User: The target is a bacterial DUF3764 domain-containing protein: MRLLMNAELSKTYADWKKVYDGHKWARDEANMKEILVGWCEEDQRIHVCFEVESMEVMEKFMEKHAEVIASSGHKQETTVVKILSDS

The starting antibody Fv, with heavy (HC) and light (LC) chains each numbered sequentially, is: VH: QVQLVESGGGVVRPGRSLRLSCAASGFDLVFYTFNWVRQAPGKGLEWVAYISQSGKTTYYRDSVKGRFTISRDDSKNTLYLQMNSLRTEDTAVYYCARAFALWLPRGNLYQLLSVWGLGTTVTVSS VL: DIVMTQSPLSLSVTPGEPASISCRSSQSLVNSLGYNYLDWYLQKPGHSPQLLIYLASKRYSGVPDRFSGSGSGTEYTLKISRVEAEDVGVYYCMQQYEWPLTFGQGTKLEIK

Folding the sequences together gives this model.
């Protein structure tokens, strides 16, 4: 399934992206495949799309890696997750 | 270890108030939505209230609307249910439940209610 | 409100035998993408509820593969291929298609 996440940042996108890129090993371990990642100037939010086996993968990832995600500047209380069609 | 522990239950007379707490440990409260679910003695499960990650969106079952208030204090990693004007039909075990939530097209917010607290008992009797 | 009706309300099963629990909703729980807003929970004696199945057919982590969920629209089924002693408790379906969230009455499963 494809999950599209968006959220506000408390840091710059560049600072967030550095932490995000350094955390690829964790996404690989969880079998979370990146489809896209970017900053949207119009809504002032990051937008990240993952291919995952189930929504539980994302739940467990957030639980296990909460410290790294918080340190990235990801404002979790602003997070919206949507499911997309496969094609 | 991921855990939710409710407290603040007790025995009270009708018309009185109670405040339930739900303390989270092993995870950060801010990443999740929360619900209160209750179970009257010998009865099934009944949904009571919902709160979003930001705390800006709440929903209540009709029978508690205007009497109960769900809130969250992310700095204390704690969820609350303020229960005013209690009635005998509010007698139940109260569970808090953590959800990972996402939006599905043409429908409600979908919640993965995967972590449940131990429950706290509220008894309202004259 | 969406009414959820479970049957049977009570079930006594010999260990190793299959069990089947049905859940009917007063309206469709399926969205335009084919997702069914239906979950299954088990409440073991003296315990809080635990999630078994989400989106009608997806097993939550740690749930044995002898549990399976199926159905669409207004009719849903939870099956246990071989009942074990640890499966004793009350099973609930729950809909999330609209507020308020609503549960079935519960199905008590006992070992014969």
């Amino acid at each position: 399934m494809r999950l599209l996440m968006n959220a506000e940042l408390s840091k710059t996108y560049a600072d967030w992206k550095k932490v995000y890129d350094g955390h690829k090993w964790a996404r690989d371990e969880a079998n979370m495949k990146e489809i896209l990642v970017g900053w949207c100037e119009e809504d002032q939010r990051i937008h990240v799309c993952f291919e995952v086996e189930s929504m539980e993968v994302m739940e467990k990832f957030m639980e296990k890696h909460a410290e790294v995600i918080a340190s990235s500047g990801h404002k979790q209380e602003t997070t919206v997750v949507k499911i997309l069609s496969d094609s | 270890q991921v855990q939710l522990v409710e407290s603040g239950g007790g025995v009270v007379r009708p018309g009185r108030s109670l405040r339930l707490s739900c303390a989270a440990s092993g995870f950060d409260l801010v990443f999740y939505t929360f619900n209160w679910v209750r179970q009257a003695p010998g009865k099934g499960l009944e949904w009571v209230a919902y709160i979003s990650q930001s705390g800006k969106t709440t929903y209540y079952r009709d029978s508690v609307k205007g009497r109960f208030t769900i809130s969250r204090d992310d700095s204390k990693n704690t969820l609350y249910l303020q229960m005013n004007s209690l009635r005998t039909e509010d007698t139940a075990v109260y569970y808090c439940a953590r959800a990972f939530a996402l939006w599905l097209p043409r429908g409600n917010l979908y919640q993965l209610l995967s972590v449940w607290g131990l429950g706290t008992t509220v008894t309202v009797s004259s | 409100d969406i009414v959820m009706t479970q049957s049977p309300l009570s079930l006594s099963v010999t260990p190793g035998e299959p069990a089947s629990i049905s859940c009917r909703s007063s309206q469709s729980l399926v969205n335009s993408l084919g997702y069914n807003y239906l979950d299954w929970y088990l409440q073991k004696p003296g315990h809080s509820p635990q999630l078994l199945i989400y989106l009608a057919s997806k097993r939550y982590s740690g749930v044995p593969d002898r549990f399976s969920g199926s159905g669409s629209g207004t009719e849903y089924t939870l099956k246990i291929s071989r009942v074990e002693a640890e499966d004793v408790g009350v099973y609930y379906c729950m809909q999330q298609y609209e507020w308020p969230l609503t549960f079935g009455q519960g199905t008590k499963l006992e070992i014969k």

All structures and binding changes here are computational predictions, not observations.

Sort the combination HC Y32I, HC S54R and LC Y60H into one of three bins: stronger binder, weaker binder, or no change.

Model: A much weaker binder, by prediction. In the starting design, HC Tyr32 hydrogen-bonds to the backbone of target Glu63, HC Ser54 grazes target Glu77, and LC Tyr60 lies against target Glu56 and Glu59 while hydrogen-bonding to Glu59 and Lys60. The variant cannot be placed reliably on the target, and no single change can be blamed. The start remains the reference, the best design so far, on which each trial builds.

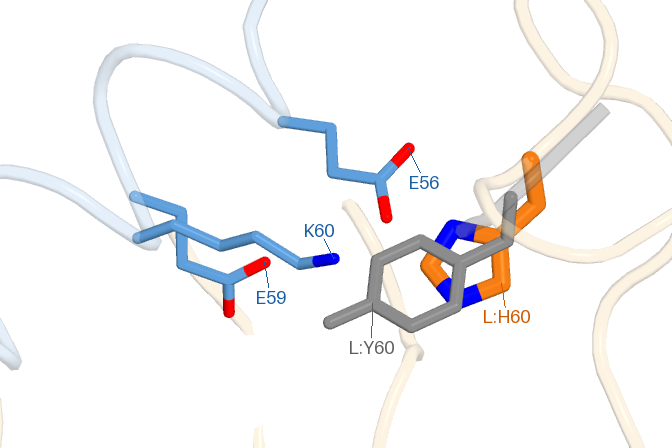
LC Y60H, with the old side chain in gray, the new one in orange, and target Glu56, Glu59 and Lys60 in blue. These views use one predicted model apiece and draw its polar contacts as dashes; only those that persist from model to model count as bonds in the text.

User: How would HC W103Y change the interaction with the target?

Model: It is predicted to strengthen it. In CDR-H3, HC Trp103 makes a backbone-to-backbone hydrogen bond with Val81 on a target strand. Tyrosine keeps that bond, extends the pairing to target Ile83 and rests on Val80, while HC Phe100 gains contact with target Val81. A smaller side chain may let the loop settle along the strand. This variant becomes the reference.

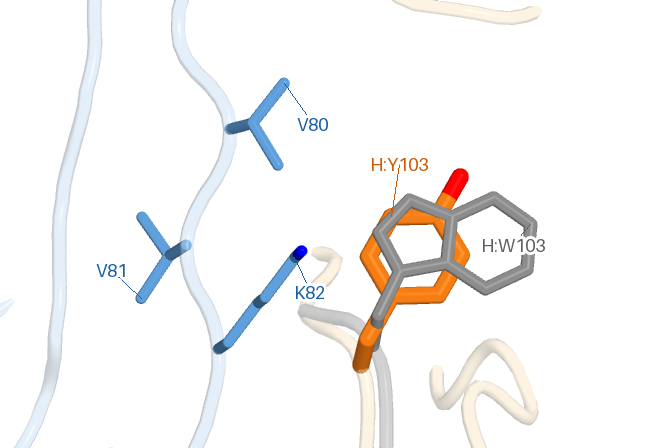
HC W103Y beside target Val80, Val81 and Lys82.

User: Could HC F100W weaken the interaction?

Model: Yes, it likely weakens it, by a large predicted margin. HC Phe100, in CDR-H3, nestles against target Met55, Met58 and Glu59 on a helix and Val81 on the strand. No dependable bound structure emerges with tryptophan, whose larger ring may not fit there. The reference keeps phenylalanine.

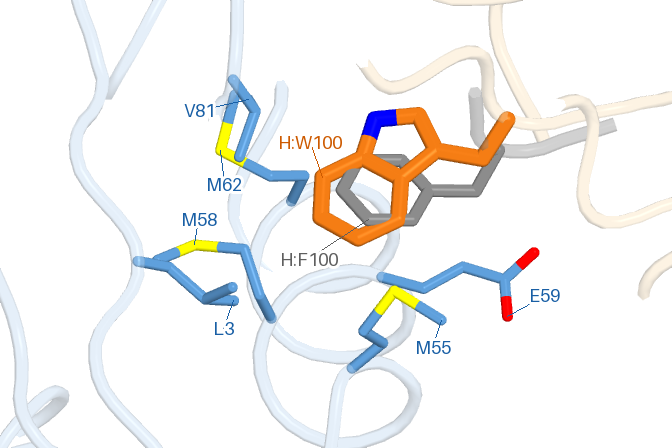
HC F100W among target Leu3, Met55, Met58, Glu59, Met62 and Val81.

User: Which bin does LC Y60Q fall into: stronger, weaker or unchanged?

Model: Much weaker, as modelled, so the change is dropped. Glutamine can form hydrogen bonds, but it lacks the ring that LC Tyr60, in CDR-L2, lays against target Glu56 and Glu59. Tyrosine's combination of ring and hydroxyl may be what matters, although the variant's placement is too uncertain to confirm this.

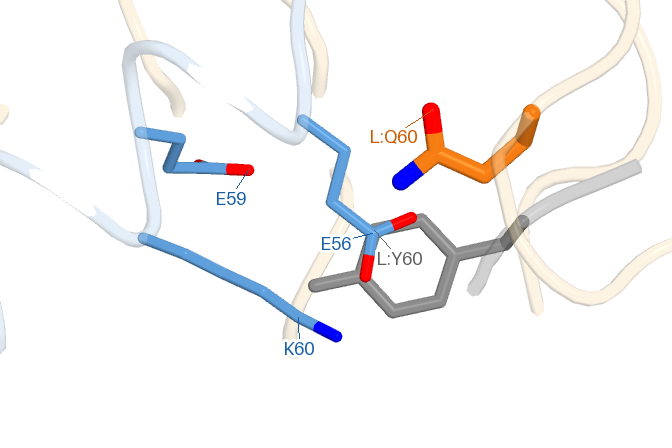
LC Y60Q beside target Glu56, Glu59 and Lys60.

User: What would HC F100I do to the interaction?

Model: It is expected to weaken it. Isoleucine still touches target Met58 and Glu59 but no longer reaches Met55 or Val81. HC Tyr32 also loses its bond to target Glu63, and LC Leu55 its contact with target Met55. With tryptophan also faring poorly, the site seems to suit phenylalanine's size and shape. The reference stands.

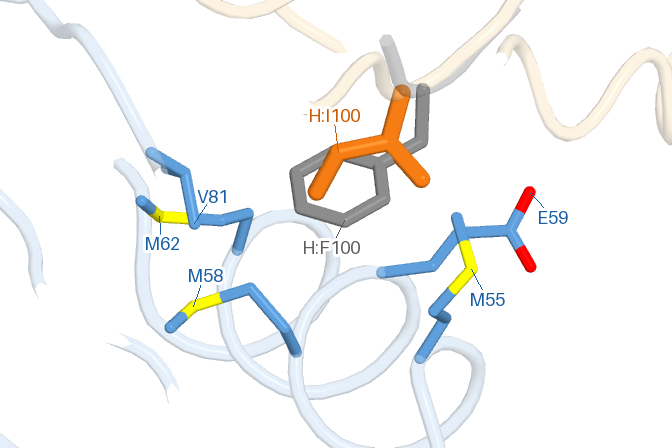
HC F100I among target Met55, Met58, Glu59, Met62 and Val81.

User: Could HC F31Y, LC Y54F and LC S61T together weaken binding?

Model: Yes, predicted binding falls sharply. In the reference, HC Phe31 of CDR-H1 touches target Met62, framework LC Tyr54 contacts target Met55 and hydrogen-bonds to Glu56, and the backbone of LC Ser61 bonds to that same glutamate. LC Y54F removes a hydrogen-bonding hydroxyl, but without a trustworthy structure or separate changes, the cause stays open. None is kept.

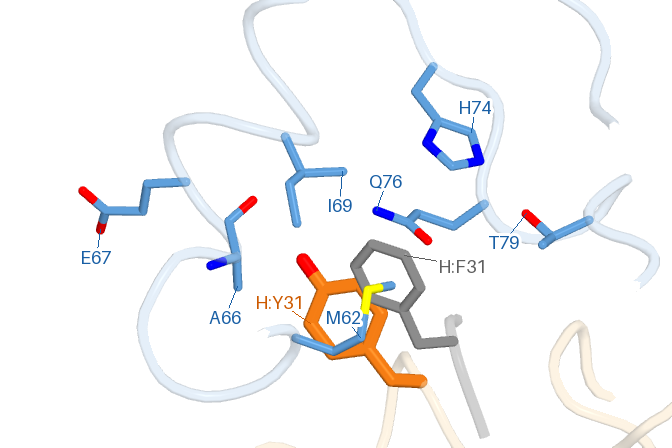
HC F31Y with target residues including Met62, Ile69, Gln76 and Thr79.

User: Sort HC F31L, HC S54F and LC Y35W, taken together: stronger, weaker or no change?

Model: Far weaker in the prediction, and the reference holds. Leucine replaces the HC Phe31 ring that meets target Met62. HC Ser54 in CDR-H2 and LC Tyr35 in CDR-L1 only brush target Glu77 and Ile83, respectively, and both become bulkier. Crowding is possible, but the modelled complex is too uncertain to show it.

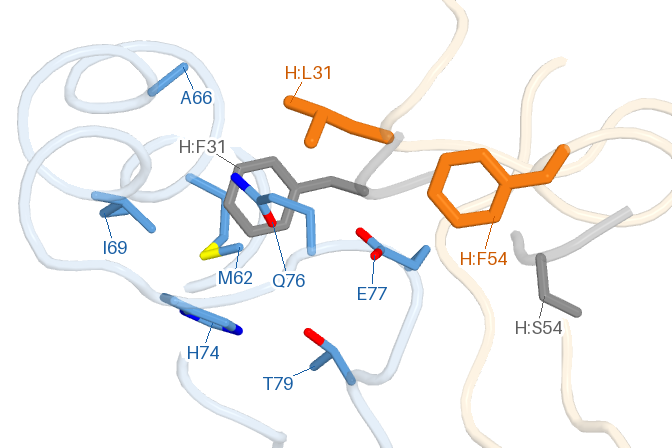
HC F31L and HC S54F with target residues including Met62, Ile69, Gln76 and Glu77.

User: How would HC Y103V alter the interaction?

Model: It would strengthen it, according to the prediction. Valine retains the contact with target Val80 and the backbone bond to Val81, though not the one to Ile83. HC Leu102 gains contact with target Leu3, LC Tyr35 with target Met1, and LC Ser61 takes over from LC Tyr60 in bonding to target Lys60. HC Leu104 and LC Leu55 lose their contacts with target Ile83 and Met55, respectively. Valine favors an extended backbone, which may suit strand pairing, but these mixed shifts offer no clear explanation. This is the new reference.

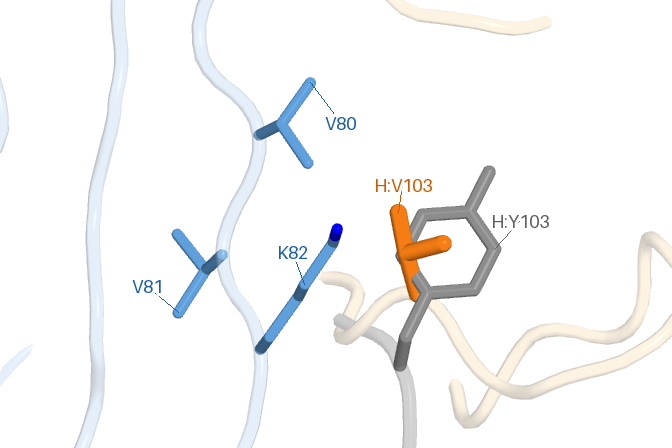
HC Y103V beside target Val80, Val81 and Lys82.

User: Could HC F27R with HC L102N weaken the interaction?

Model: Yes, the computed loss is large. HC Phe27, in CDR-H1, hardly reaches target Glu63, whereas arginine bonds to the backbone of Glu63 and Lys64 and leans on Lys64. In CDR-H3, HC Leu102 contacts target Leu3, Met55 and Val81, and asparagine trades Leu3 for Ile83. Burying a polar amide in this hydrophobic patch is plausibly costly, though its effect is not isolated. Both changes are discarded.

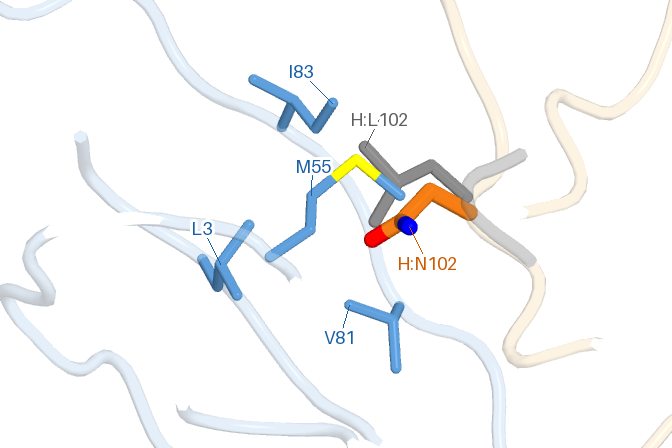
HC L102N among target Leu3, Met55, Val81 and Ile83.

User: Does HC Y32Q give a stronger binder, a weaker binder or no change?

Model: A much weaker predicted binder. HC Tyr32, in CDR-H1, hydrogen-bonds to the backbone of target Glu59 and Glu63. Glutamine makes no lasting contact, and HC Val2 also loses touch with target Glu63. The rigid ring probably holds tyrosine's hydroxyl against the helix in a way the shorter, flexible glutamine cannot match. Tyrosine stays.

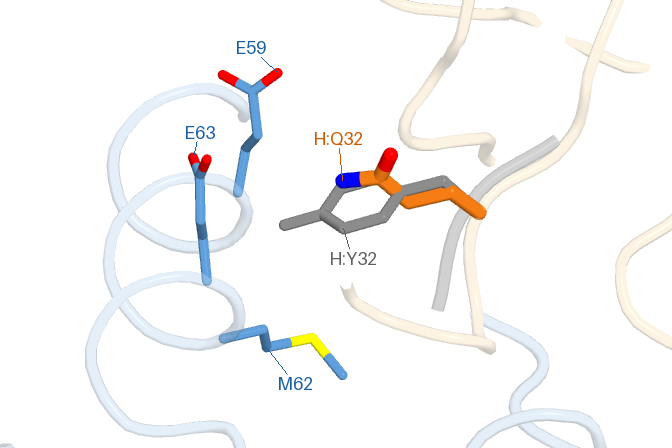
HC Y32Q beside target Glu59, Met62 and Glu63.

User: How would HC R98Y plus HC S114H affect the interaction?

Model: They are predicted to weaken it greatly. At the base of CDR-H3, HC Arg98 forms salt bridges with target Glu59 and Glu63, and HC Ser114 hydrogen-bonds to target Glu59. The variant has no well-defined position on the target. Losing the positive charge facing this acidic helix is a reasonable suspect, but the bulkier histidine may contribute. The reference is unchanged.

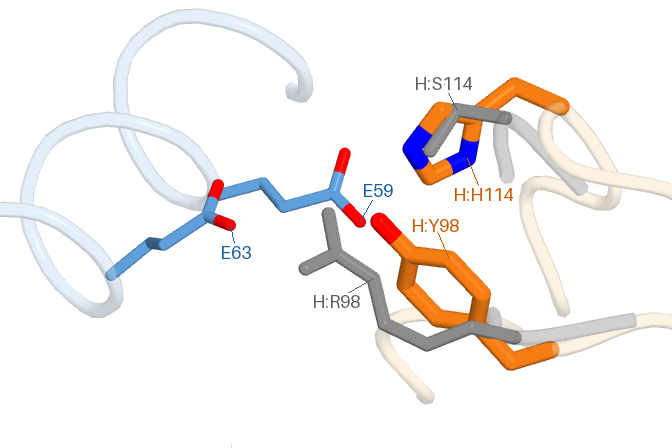
HC R98Y and HC S114H beside target Glu59 and Glu63.

User: Might HC F31H weaken binding?

Model: Yes, the prediction is weaker binding. In the current reference, HC Phe31 contacts target Met62, Ile69, Gln76 and Thr79. Histidine keeps Met62 and Gln76 and adds a hydrogen bond to the latter, but loses Ile69 and Thr79. HC Tyr32 also loses its bond to target Glu59. The new polar contact apparently fails to repay the lost hydrophobic packing, so phenylalanine remains.

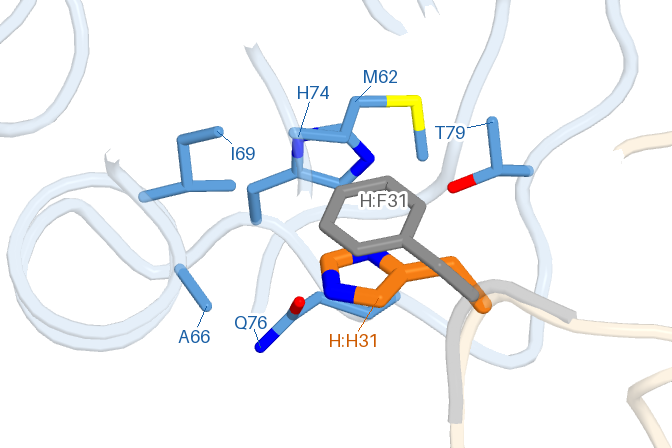
HC F31H with target residues including Met62, Ile69, Gln76 and Thr79.

User: Where does LC S61R belong: stronger, weaker or no change?

Model: Far weaker, as computed. LC Ser61, in CDR-L2, hydrogen-bonds to target Glu56 and Lys60. Arginine keeps the backbone bond to Glu56 and forms a salt bridge with it, but also presses its positive charge close to Lys60. Elsewhere, HC Leu112 loses contact with target Glu59, and LC Tyr35 with target Met1. Repulsion and bulk may outweigh the salt bridge. The reference retains serine.

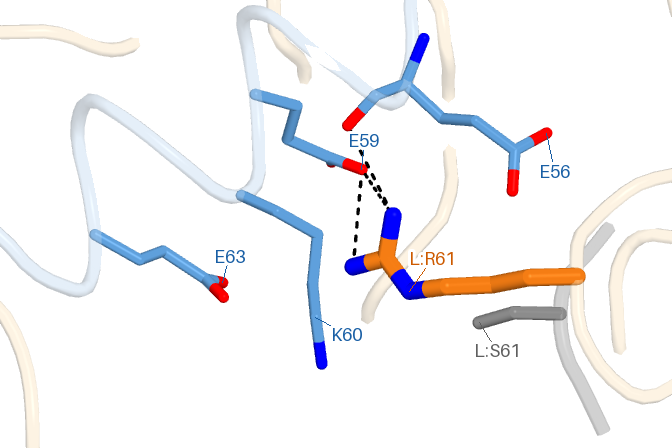
LC S61R beside target Glu56, Glu59, Lys60 and Glu63.

User: How would HC V30I with LC Y35D change the interaction?

Model: They would weaken it substantially in the model. HC Val30, in CDR-H1, touches target Gln76, and isoleucine reaches Glu77 as well. LC Tyr35 lies against target Met1 and Ile83, whereas aspartate finds no stable partner. A short, charged side chain probably suits those hydrophobic residues poorly, but CDR-H3 contacts shift too, and the changes are not separated. Neither carries forward.

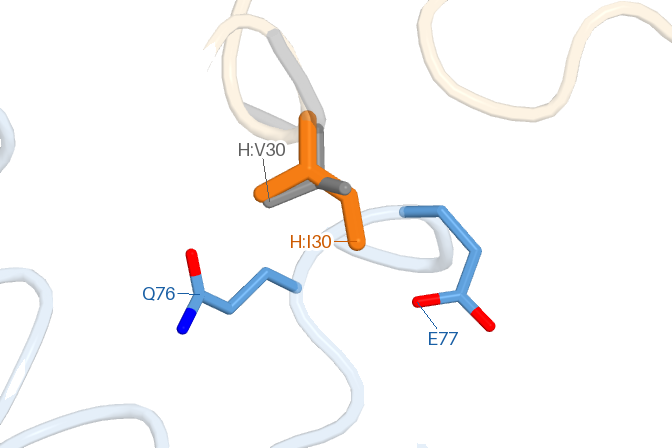
HC V30I beside target Gln76 and Glu77.

User: Could HC D28S, HC G55S and HC V103Y together weaken the interaction?

Model: Unlikely; they are predicted to strengthen it. HC position 28, in CDR-H1, only skims target Ala66 before and after, and HC position 55, in CDR-H2, has no persistent contact either way. HC Tyr103 keeps the contacts with target Val80 and Val81 and restores backbone pairing with Ile83, which HC Leu104 touches again. Other contacts disappear, including the bond from HC Gln53 to target Thr79. Since valine outranks tyrosine when that is the only difference, tyrosine cannot simply take the credit, and the contacts leave the gain unexplained. All three changes enter the reference.

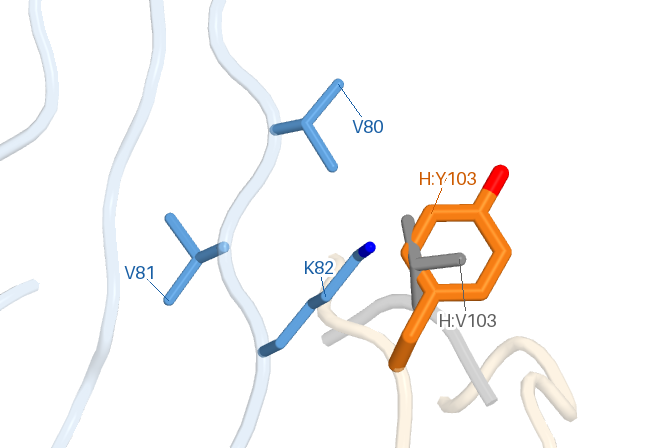
HC V103Y beside target Val80, Val81 and Lys82.

User: Sort HC L29M with HC S54D: stronger binder, weaker binder or no change?

Model: A stronger binder, by prediction, and the new reference. Neither leucine nor methionine at HC position 29, in CDR-H1, holds a contact with the target, and HC Asp54 only grazes target Glu77, as serine does. HC Arg98 no longer sits close to the like-charged target Lys60, which may help, but direct contacts do not account for the gain.

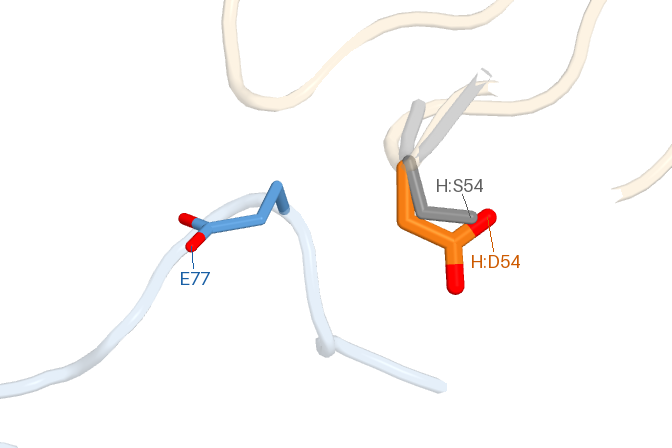
HC S54D beside target Glu77.

User: Which design ranks best overall?

Model: The one carrying HC D28S, L29M, S54D, G55S and W103Y, with LC unchanged. Its predicted binding is far better than the start's, and its interface is modelled with confidence.

Its sequence is: VH: QVQLVESGGGVVRPGRSLRLSCAASGFSMVFYTFNWVRQAPGKGLEWVAYISQDSKTTYYRDSVKGRFTISRDDSKNTLYLQMNSLRTEDTAVYYCARAFALYLPRGNLYQLLSVWGLGTTVTVSS VL: DIVMTQSPLSLSVTPGEPASISCRSSQSLVNSLGYNYLDWYLQKPGHSPQLLIYLASKRYSGVPDRFSGSGSGTEYTLKISRVEAEDVGVYYCMQQYEWPLTFGQGTKLEIK

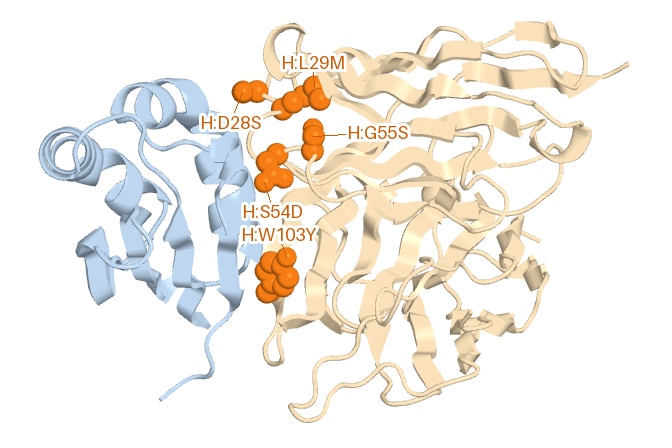
The whole final complex, with the target in pale blue, the binder in pale orange and side chains that differ from the start as orange spheres.

User: What does this target want from a binder?

Model: The predictions favor hydrophobic side chains of matching size around target Met55, Met58 and Val81: phenylalanine at HC 100, in preference to tryptophan or isoleucine, and probably leucine at HC 102. HC Phe31 provides similar packing on target Met62. Along the target strand, HC 103 pairs through its backbone, and both tyrosine and valine serve better than tryptophan.

For the helix bearing target Glu56, Glu59 and Glu63, they favor well-placed hydrogen-bond donors: tyrosines at HC 32 and LC 60, and a small serine at LC 61. The positive charge of HC Arg98 and the hydroxyls of HC Ser114 and LC Tyr54 also look worth keeping, though that evidence comes from combined changes.

The predictions argue against replacing HC Tyr32 or LC Tyr60 with glutamine, putting polar groups on the hydrophobic patches, or crowding target Lys60 with arginine at LC 61. Peripheral HC positions 28, 29, 54 and 55 offer room for variation, although their individual contributions remain unresolved.